# Side-chain substitutions in a minibinder against a Pipefishvirus minor tail protein

The target was a minor tail protein from Pipefishvirus, or possibly one domain of it.

Target sequence: MTTAVDSHQWGVRWEAAQLPPGLTPDVPNPPTYPADQLPPVTYDPATGNPITPEYTPEEQEILDRYQTETAVYAENVAAWNAAVDAVLADESNWTVAMSTTVDEASARALLAELRVAHAGDKYTRNFHLITAPPRTWSVVE

Starting binder sequence: STLKEMKRGWPLYAHVVISPKATLKHFEYAYNEAKKIADEIKEKLKTLKKGSEEYEQWRMLYEAYLVLIEEAARRVDEAKSLEALQ

Backbone model:
């Protein structure tokens, strides 16, 4: 009967999505509310509710533009979501990533760290502990 | 219930939502009022011919209110979470 010390290689494997050029990983930014060009919010002391100011024609035009920009933003977010969803649904856009470690304990620690760091990250998936038998070399010539 | 009347509240509620001095009550107020108006616009849209100029004007206003509602809801959740920590 023989026993051998088994020196496995250890690491973590996961998958990451590749987005095409021109598709950013972050949702589009909303337009900036033009607070500097508008009267400040005031509140009714009796109710605590905000009071609608009587906007000037110039202020109303600023607000109409911002409202239009907000609606366009909503359309851009919907288009962005659809584009991202289509990419993520295509398995060919996912690539394998690996990181080897010095031992099993280090691999388990790294896996736990990566799962925390990427919690809710839709561009990574399938984080797994991996192992392989020790590498050996043979003389060919 | 005209397009102009439905537009009147949107800017005030948008300003409340971004205000650093606003409280949970202010965010809840903005959410509730914007939601009521959005529901009215949704019902108005059912009466309009899809693709008409009037439909598109009301639809764009509806989309602007949906953005505001989402932001107000987020601010409500944040404010509630902070109160729970105290």
């Amino acid at each position: 009967m023989t026993t051998a010390v088994d020196s496995h290689q250890w690491g973590v494997r996961w998958e990451a999505a590749q987005l095409p050029p021109g598709l950013t990983p972050d949702v589009p930014n909303p337009p900036t509310y033009p607070a500097d060009q508008l009267p400040p919010v005031t509140y009714d002391p009796a109710t605590g509710n905000p009071i609608t100011p009587e906007y000037t024609p110039e202020e109303q035009e600023i607000l109409d533009r911002y409202q239009t920009e907000t609606a366009v933003y909503a359309e851009n977010v919907a288009a962005w979501n659809a584009a991202v969803d289509a990419v993520l649904a295509d398995e060919s856009n996912w690539t394998v990533a690996m990181s080897t470690t010095v031992d099993e304990a280090s691999a388990r620690a790294l896996l736990a760290e990566l799962r925390v760091a990427h919690a809710g990250d839709k561009y990574t998936r399938n984080f797994h502990l991996i192992t392989a038998p020790p590498r050996t070399w043979s003389v060919v010539e | 219930s005209t397009l102009k009347e439905m537009k009147r509240g949107w800017p005030l509620y948008a300003h409340v939502v971004i205000s650093p001095k606003a409280t949970l009550k202010h965010f809840e107020y903005a959410y509730n009022e914007a939601k009521k108006i959005a529901d009215e616009i949704k019902e108005k849209l059912k009466t309009l011919k899809k693709g008409s100029e009037e439909y598109e004007q009301w639809r764009m206003l509806y989309e602007a209110y949906l953005v505001l509602i989402e932001e107000a809801a987020r601010r409500v959740d944040e404010a509630k979470s902070l109160e729970a920590l105290q």

All structures and binding outcomes described here were predicted by computer rather than measured.

## Helix 1 and its neighbours

The first design combined two substitutions, W10->N and R59->K. In the starting binder, W10 on helix 1 lay against target residues Y66, Q67 and T70, while R59 on helix 3 formed a salt bridge with target E75. Swapping in the pair was predicted to make a far weaker binder. Neither new residue could be placed reliably against the target. Loss of the broad tryptophan ring was the likelier cause, since lysine preserves the positive charge of arginine, but this design alone could not separate the two. The starting sequence remained the template, meaning the best design so far and the one from which the next was made.

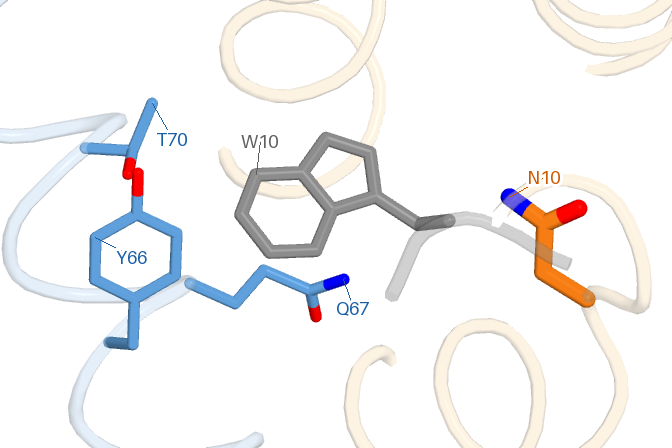
W10->N in the variant laid onto the earlier pose, with the old side chain in gray, the new one in orange, and target Y66, Q67 and T70 in blue. In every panel, a dashed line is a polar contact in that particular model; the text goes by what most predictions agree on, which may be fewer bonds.

The second design paired H15->A in helix 1 with S19->D in the following loop. Binder H15 had rested on target Y33, P40 and V41, whereas S19 had made no lasting contact. After these substitutions, the binder showed a large gain in predicted affinity and became the new template. A15 only grazed target Y33 and V41, but D19 lay against target V41 and Y43 and formed a hydrogen bond to Y43. Elsewhere, binder L12 lost touch with target I51. A carboxylate is a good partner for a tyrosine hydroxyl, and the small alanine may have let the target loop settle closer. Either effect, or both, could have produced the gain.

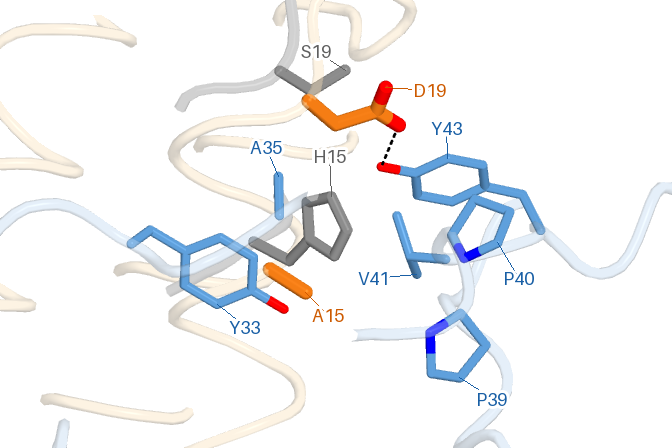
H15->A and S19->D, shown with target Y33, A35, P39, P40, V41 and Y43.

## Helix 3 and the target helix

The next design carried S81->I, near the end of binder helix 3, where the serine had no persistent contact with the target. Were it adopted, the target was expected to be held about equally tightly. The isoleucine found no partner either, so its added hydrophobic surface presumably had nothing to cover. The template kept S81.

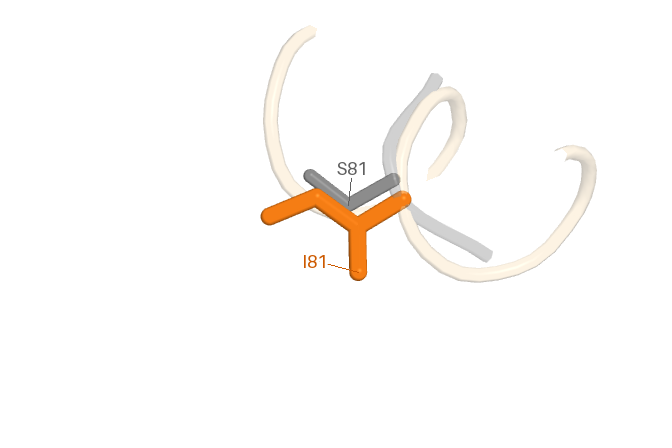
S81->I, with no target residue near enough to be drawn.

The substitution V67->R altered a binder valine that sat against T70, Y73 and A74 of the target helix. Swapping in arginine gave a weaker predicted binder, and V67 was retained. R67 still reached target T70 and Y73 but no longer touched A74. This largely nonpolar patch probably suited a compact, branched hydrocarbon better than a long side chain whose charge needs water or a polar partner.

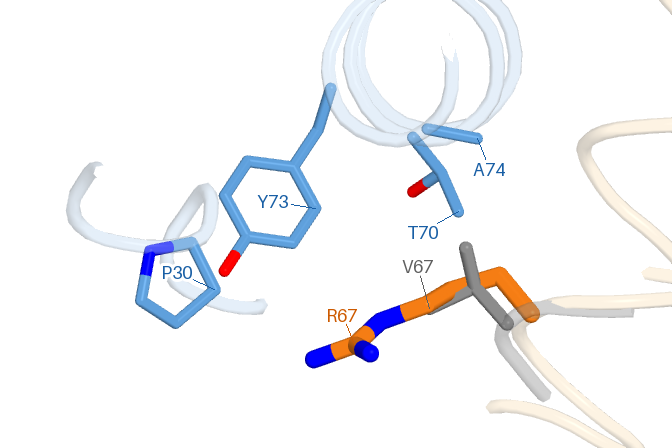
V67->R beside target P30, T70, Y73 and A74.

One turn further along helix 3, E71->W replaced a glutamate that had no stable contact with the target. After this substitution, the binder showed a gain in computed affinity over the template, and W71 was carried forward. The tryptophan lay against target T70. Its large ring probably extended the nonpolar face beside binder V67, covering target surface that the glutamate had left unused.

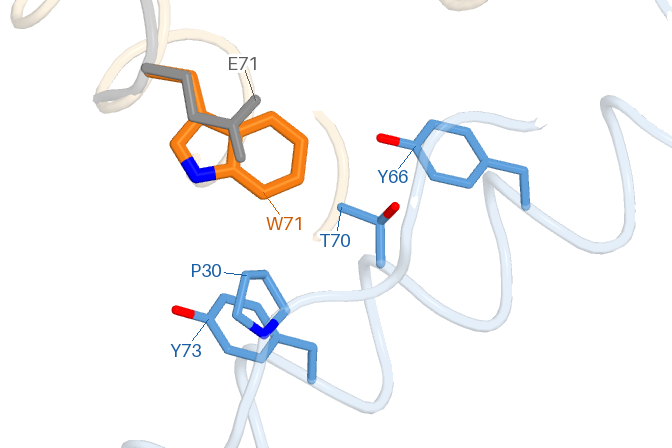
E71->W with target P30, Y66, T70 and Y73.

The design with A64->Q lengthened a binder side chain that had only brushed target Q67, T70 and A71. With glutamine in place, the target was predicted to be held about as tightly as before, so the template kept A64. Q64 formed hydrogen bonds to the backbone and side chain of target Q67 and rested on Q67 and A71, while binder W71 reached target P30. However, binder R59 lost its salt bridge to target E75, and binder E63 lost contact with target A71. The gains and losses may have cancelled, particularly as new hydrogen bonds often just replace those made with water.

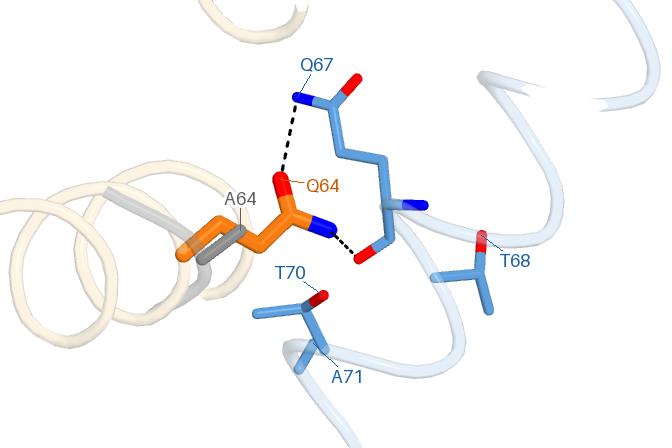
A64->Q among target Q67, T68, T70 and A71.

## The target loops and the flanks of its helix

In helix 1, L12->M changed a binder leucine that lay on P50 and T52 of a target loop. Swapping in methionine left an about equally good binder in the prediction, and L12 stayed. M12 preserved the leucine's contacts and added target I51. The flexible chain apparently fitted the same space, although the cost of ordering it may have offset the extra contact.

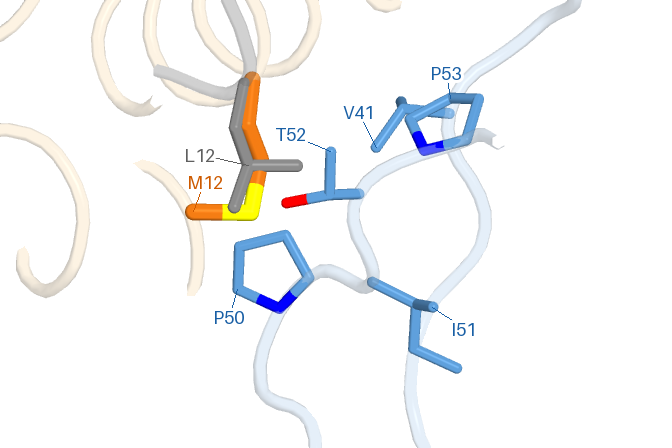
L12->M beside target V41, P50, I51, T52 and P53.

The next design, R59->N, replaced the binder arginine that paired with target E75. After the substitution, modelled affinity was roughly level with that of the template, which kept R59. N59 made no regular contact with the target, and binder E63 now lay against target E75, bringing like charges together. The salt bridge thus seemed to contribute little, as is common for ion pairs exposed to water. This also pointed to W10 as the more important loss in the first design.

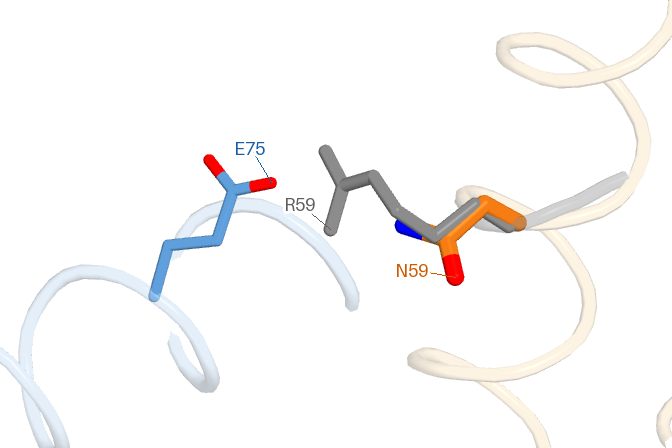
R59->N, shown with target E75.

Another design at binder position 12, L12->F, put an aromatic ring in place of the leucine resting on target P50 and T52. Had it been adopted, the target would have been held far more weakly, according to the prediction, so L12 was again retained. F12 touched target P50, I51 and T52, just as methionine had. Elsewhere, binder A15 and D19 both lost contact with target V41, while binder W71 gained target Y66. The local contacts did not explain the difference from methionine, but the rigid ring may have pushed the neighbouring part of the binder away from V41.

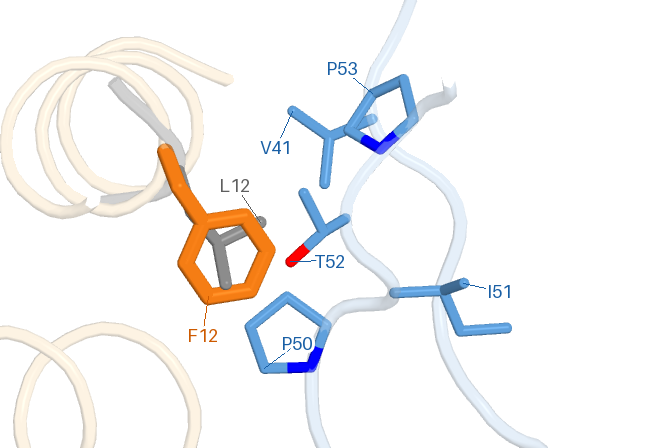
L12->F beside target V41, P50, I51, T52 and P53.

The substitutions I18->H and W71->M were made together. Binder I18 had leaned on target Y33, and binder W71 on target T70. Swapping in both was predicted to give a binder of much the same strength, and neither was carried forward. H18 still lay against target Y33, while M71 made only glancing contact with target P30 and Y66. Histidine can offer a flat face to a tyrosine, and methionine may have supplied some of the nonpolar surface of tryptophan, although opposing effects of the two substitutions could not be excluded.

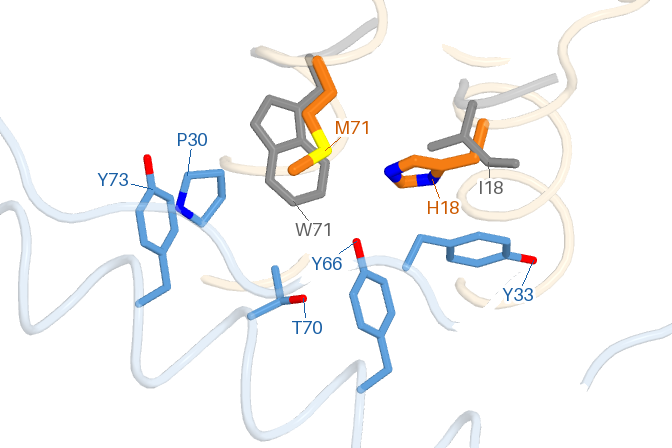
I18->H and W71->M with target P30, Y33, Y66, T70 and Y73.

On binder helix 2, H26->W was combined with Y29->S. H26 had rested on target Y43 and formed a hydrogen bond to the backbone of target G48, and Y29 had covered target N49 and P50. After these substitutions, the binder showed a large loss in predicted affinity, and the template was unchanged. No dependable bound arrangement emerged for the new residues. Tryptophan may have been too bulky for the histidine's site, or serine too small to cover the proline, and the design did not distinguish these explanations.

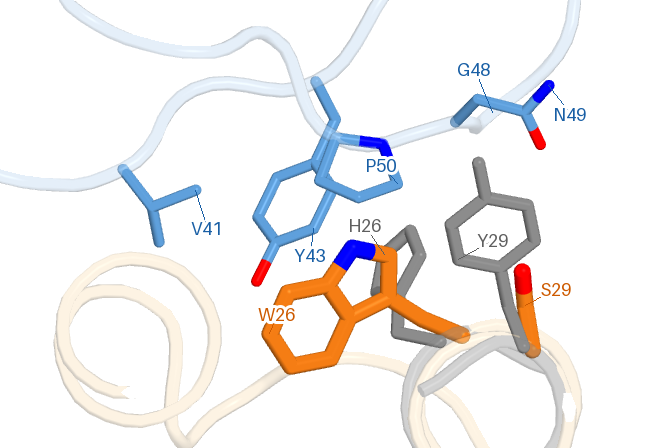
H26->W and Y29->S in the variant laid onto the earlier pose, with target V41, Y43, G48, N49 and P50.

## Around target Q67, E75 and Y43

The single substitution W10->T removed the binder ring that spanned target Y66, Q67 and T70. Were threonine adopted, the target was expected to be held far more weakly, so W10 stayed. As with asparagine at this position, the variant could not be positioned with confidence. This time no second substitution complicated the result. The broad indole ring probably anchored helix 1 on the target helix in a way that small polar side chains could not.

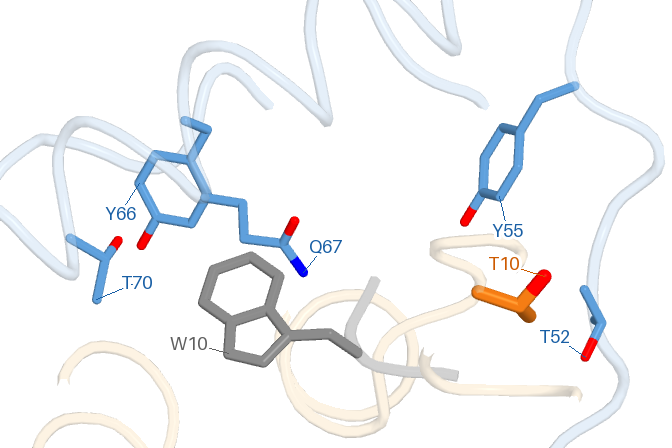
W10->T in the variant laid onto the earlier pose, with target T52, Y55, Y66, Q67 and T70.

In helix 3, E63->L replaced a binder glutamate that touched target A71. Swapping in leucine gave a stronger predicted binder, which became the template. Binder L63 lay across target A71, A74 and E75, and binder W71 gained contact with target P30. Leucine probably matched the alanine methyl groups better than a carboxylate did, and it also removed a negative charge from the vicinity of target E75.

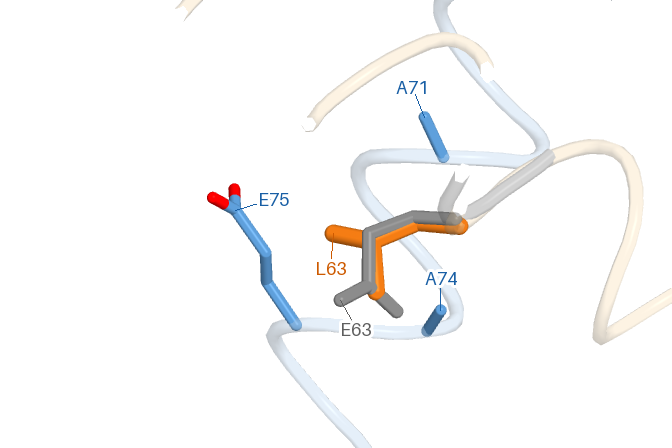
E63->L facing target A71, A74 and E75.

The design with M60->K changed another binder residue that rested on target A71. After this substitution, computed affinity was about the same as the template's, and M60 was kept. K60 only skimmed target A71. That contact was probably peripheral enough to be loosened at little cost, with the lysine's charge free to remain in water.

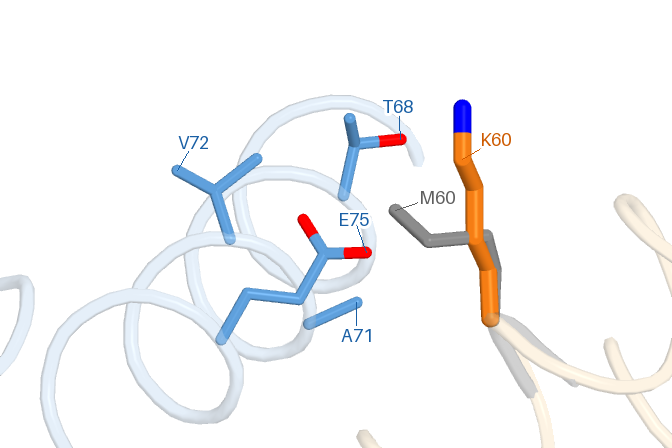
M60->K near target T68, A71, V72 and E75.

In the binder loop between helices 1 and 2, A22->I enlarged an alanine that lightly touched target Y43. With isoleucine there, the target was predicted to be held far more weakly, and the template kept A22. I22 made fuller contact with target Y43, but binder D19 no longer lay against target V41 or Y43, and a backbone hydrogen bond between binder K7 and target Q67 disappeared. The branched side chain seemed to have gained its contact by crowding out a more useful arrangement around D19.

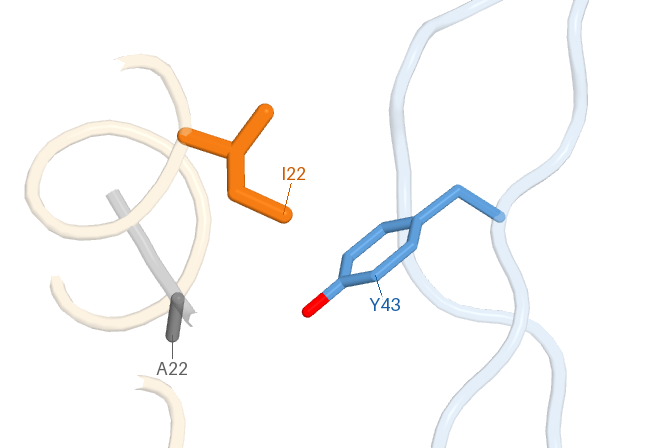
A22->I beside target Y43, with the old binder laid onto the new pose.

The substitution P11->N replaced a proline in binder helix 1 that sat against target Y55 and L63. Swapping in asparagine left a binder of about equal modelled strength, so P11 remained. N11 kept the contact with target L63, gave up Y55 and formed a hydrogen bond to target Q67. Binder K7 also settled against Q67, while binder W71 exchanged target P30 and Y73 for Y66. The new interactions may have roughly compensated for the lost nonpolar contacts.

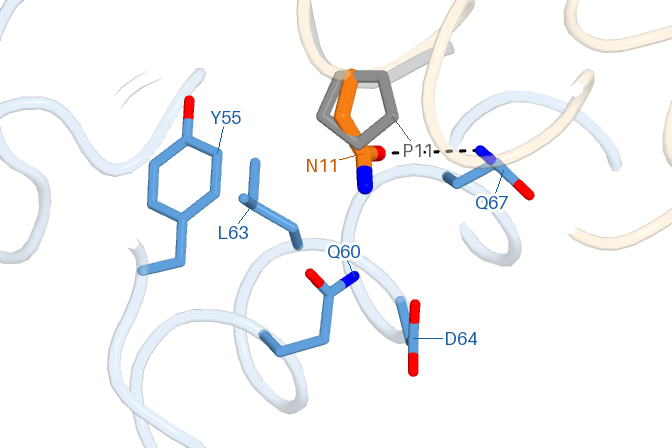
P11->N with target Y55, Q60, L63, D64 and Q67.

The next design enlarged two binder alanines through A15->I and A64->R. A15 had rested on target V41, and A64 had been in faint contact with target Q67, T70 and A71. After the pair was introduced, predicted affinity fell far below that of the template, and both alanines were retained. I15 touched target V41, Y43 and P50. R64 formed a salt bridge with target D64 and hydrogen bonds with target Q67 and T68, and it lay along Q67 and A71. However, the binder shifted on the target: W10 left target Y66 and T70 for Y55, Q60 and L63, and binder K7 lost its backbone hydrogen bond with Q67. Added bulk at one or both positions probably displaced the tryptophan anchor, at a cost the new contacts could not repay.

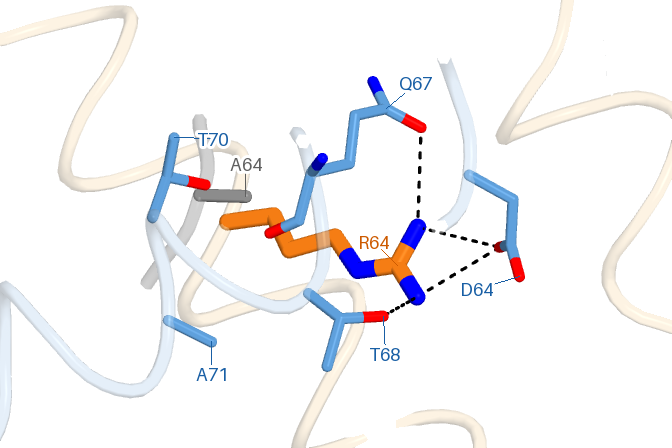
A64->R among target D64, Q67, T68, T70 and A71.

## Helix 2 and the target loop from Y43 to P50

The design with H26->Q replaced the binder histidine that lay on target Y43 and bonded to the backbone of target G48. Were it adopted, the target was expected to be held about as tightly, and the template kept H26. Q26 reproduced both the contact with Y43 and the hydrogen bond to G48. Glutamine and histidine place polar groups at a similar distance from the backbone, which probably explained their equivalence.

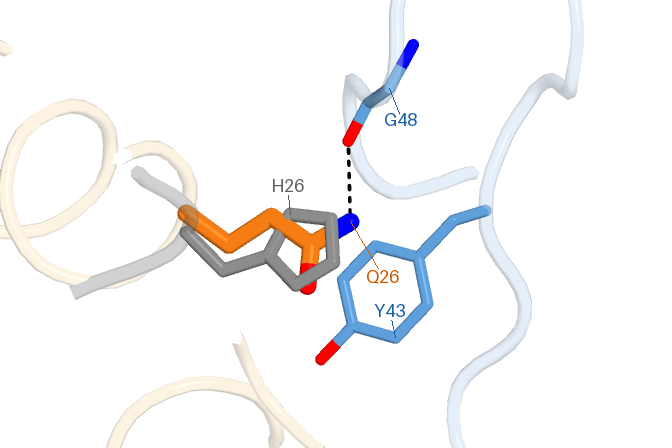
H26->Q with target Y43 and G48.

The substitution Y29->F removed the hydroxyl from the binder ring covering target N49 and P50. Swapping in phenylalanine was predicted to leave an about equally good binder, and Y29 stayed. F29 covered the same residues, suggesting that the ring, a common partner for proline, mattered more than its hydroxyl.

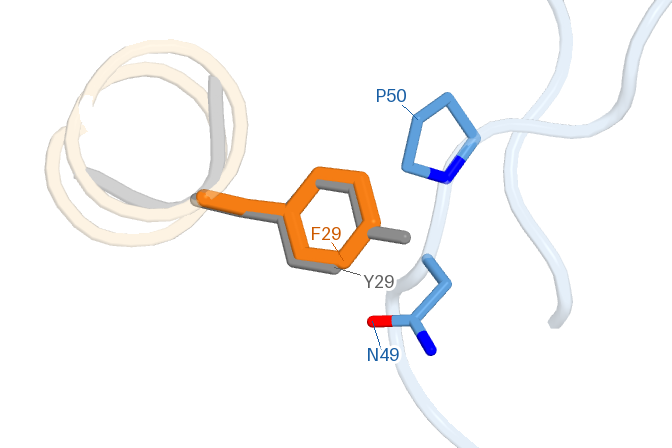
Y29->F against target N49 and P50.

## The interface as a whole

The best design of the series carried H15->A, S19->D, E63->L and E71->W. It was predicted to bind far better than the starting sequence, and its interface was modelled with confidence.

Final binder sequence: STLKEMKRGWPLYAAVVIDPKATLKHFEYAYNEAKKIADEIKEKLKTLKKGSEEYEQWRMLYLAYLVLIEWAARRVDEAKSLEALQ

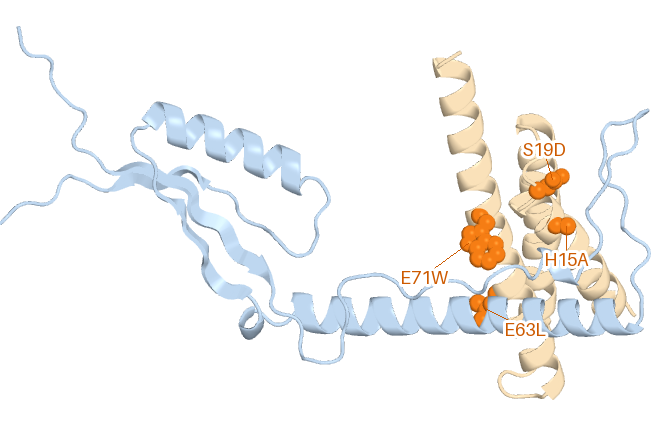
The whole final complex, with the target in pale blue, the binder in pale orange, and side chains that differ from the start as orange spheres.

Along the target helix, the predictions favored a largely nonpolar binder face. Its clearest requirement was the large aromatic ring of binder W10, seated on target Y66, Q67 and T70. On binder helix 3, they favored leucine at 63 over target A71 and A74, a compact hydrophobic residue such as valine at 67, and a large nonpolar residue at 71, where tryptophan finally touched target P30, P31, T70 and Y73.

Along the target loops, the predictions favored close fit and well-placed polar groups. Binder A15 and D19 together suited target V41 and Y43, with a small residue at 22 leaving them room. Binder position 12 accepted leucine or methionine against target P50, position 26 accepted histidine or glutamine for the hydrogen bond to target G48, and position 29 accepted tyrosine or phenylalanine. Binder positions 11, 59, 60 and 81 each tolerated a substitution without predicted benefit, as did position 64 with glutamine.

The predictions argued against small polar residues at binder position 10, phenylalanine at 12, isoleucine at 22 and arginine at 67, and against the pairings of W26 with S29 and I15 with R64. Additional contacts were favored only where W10 stayed on the target helix and D19 stayed against target V41 and Y43.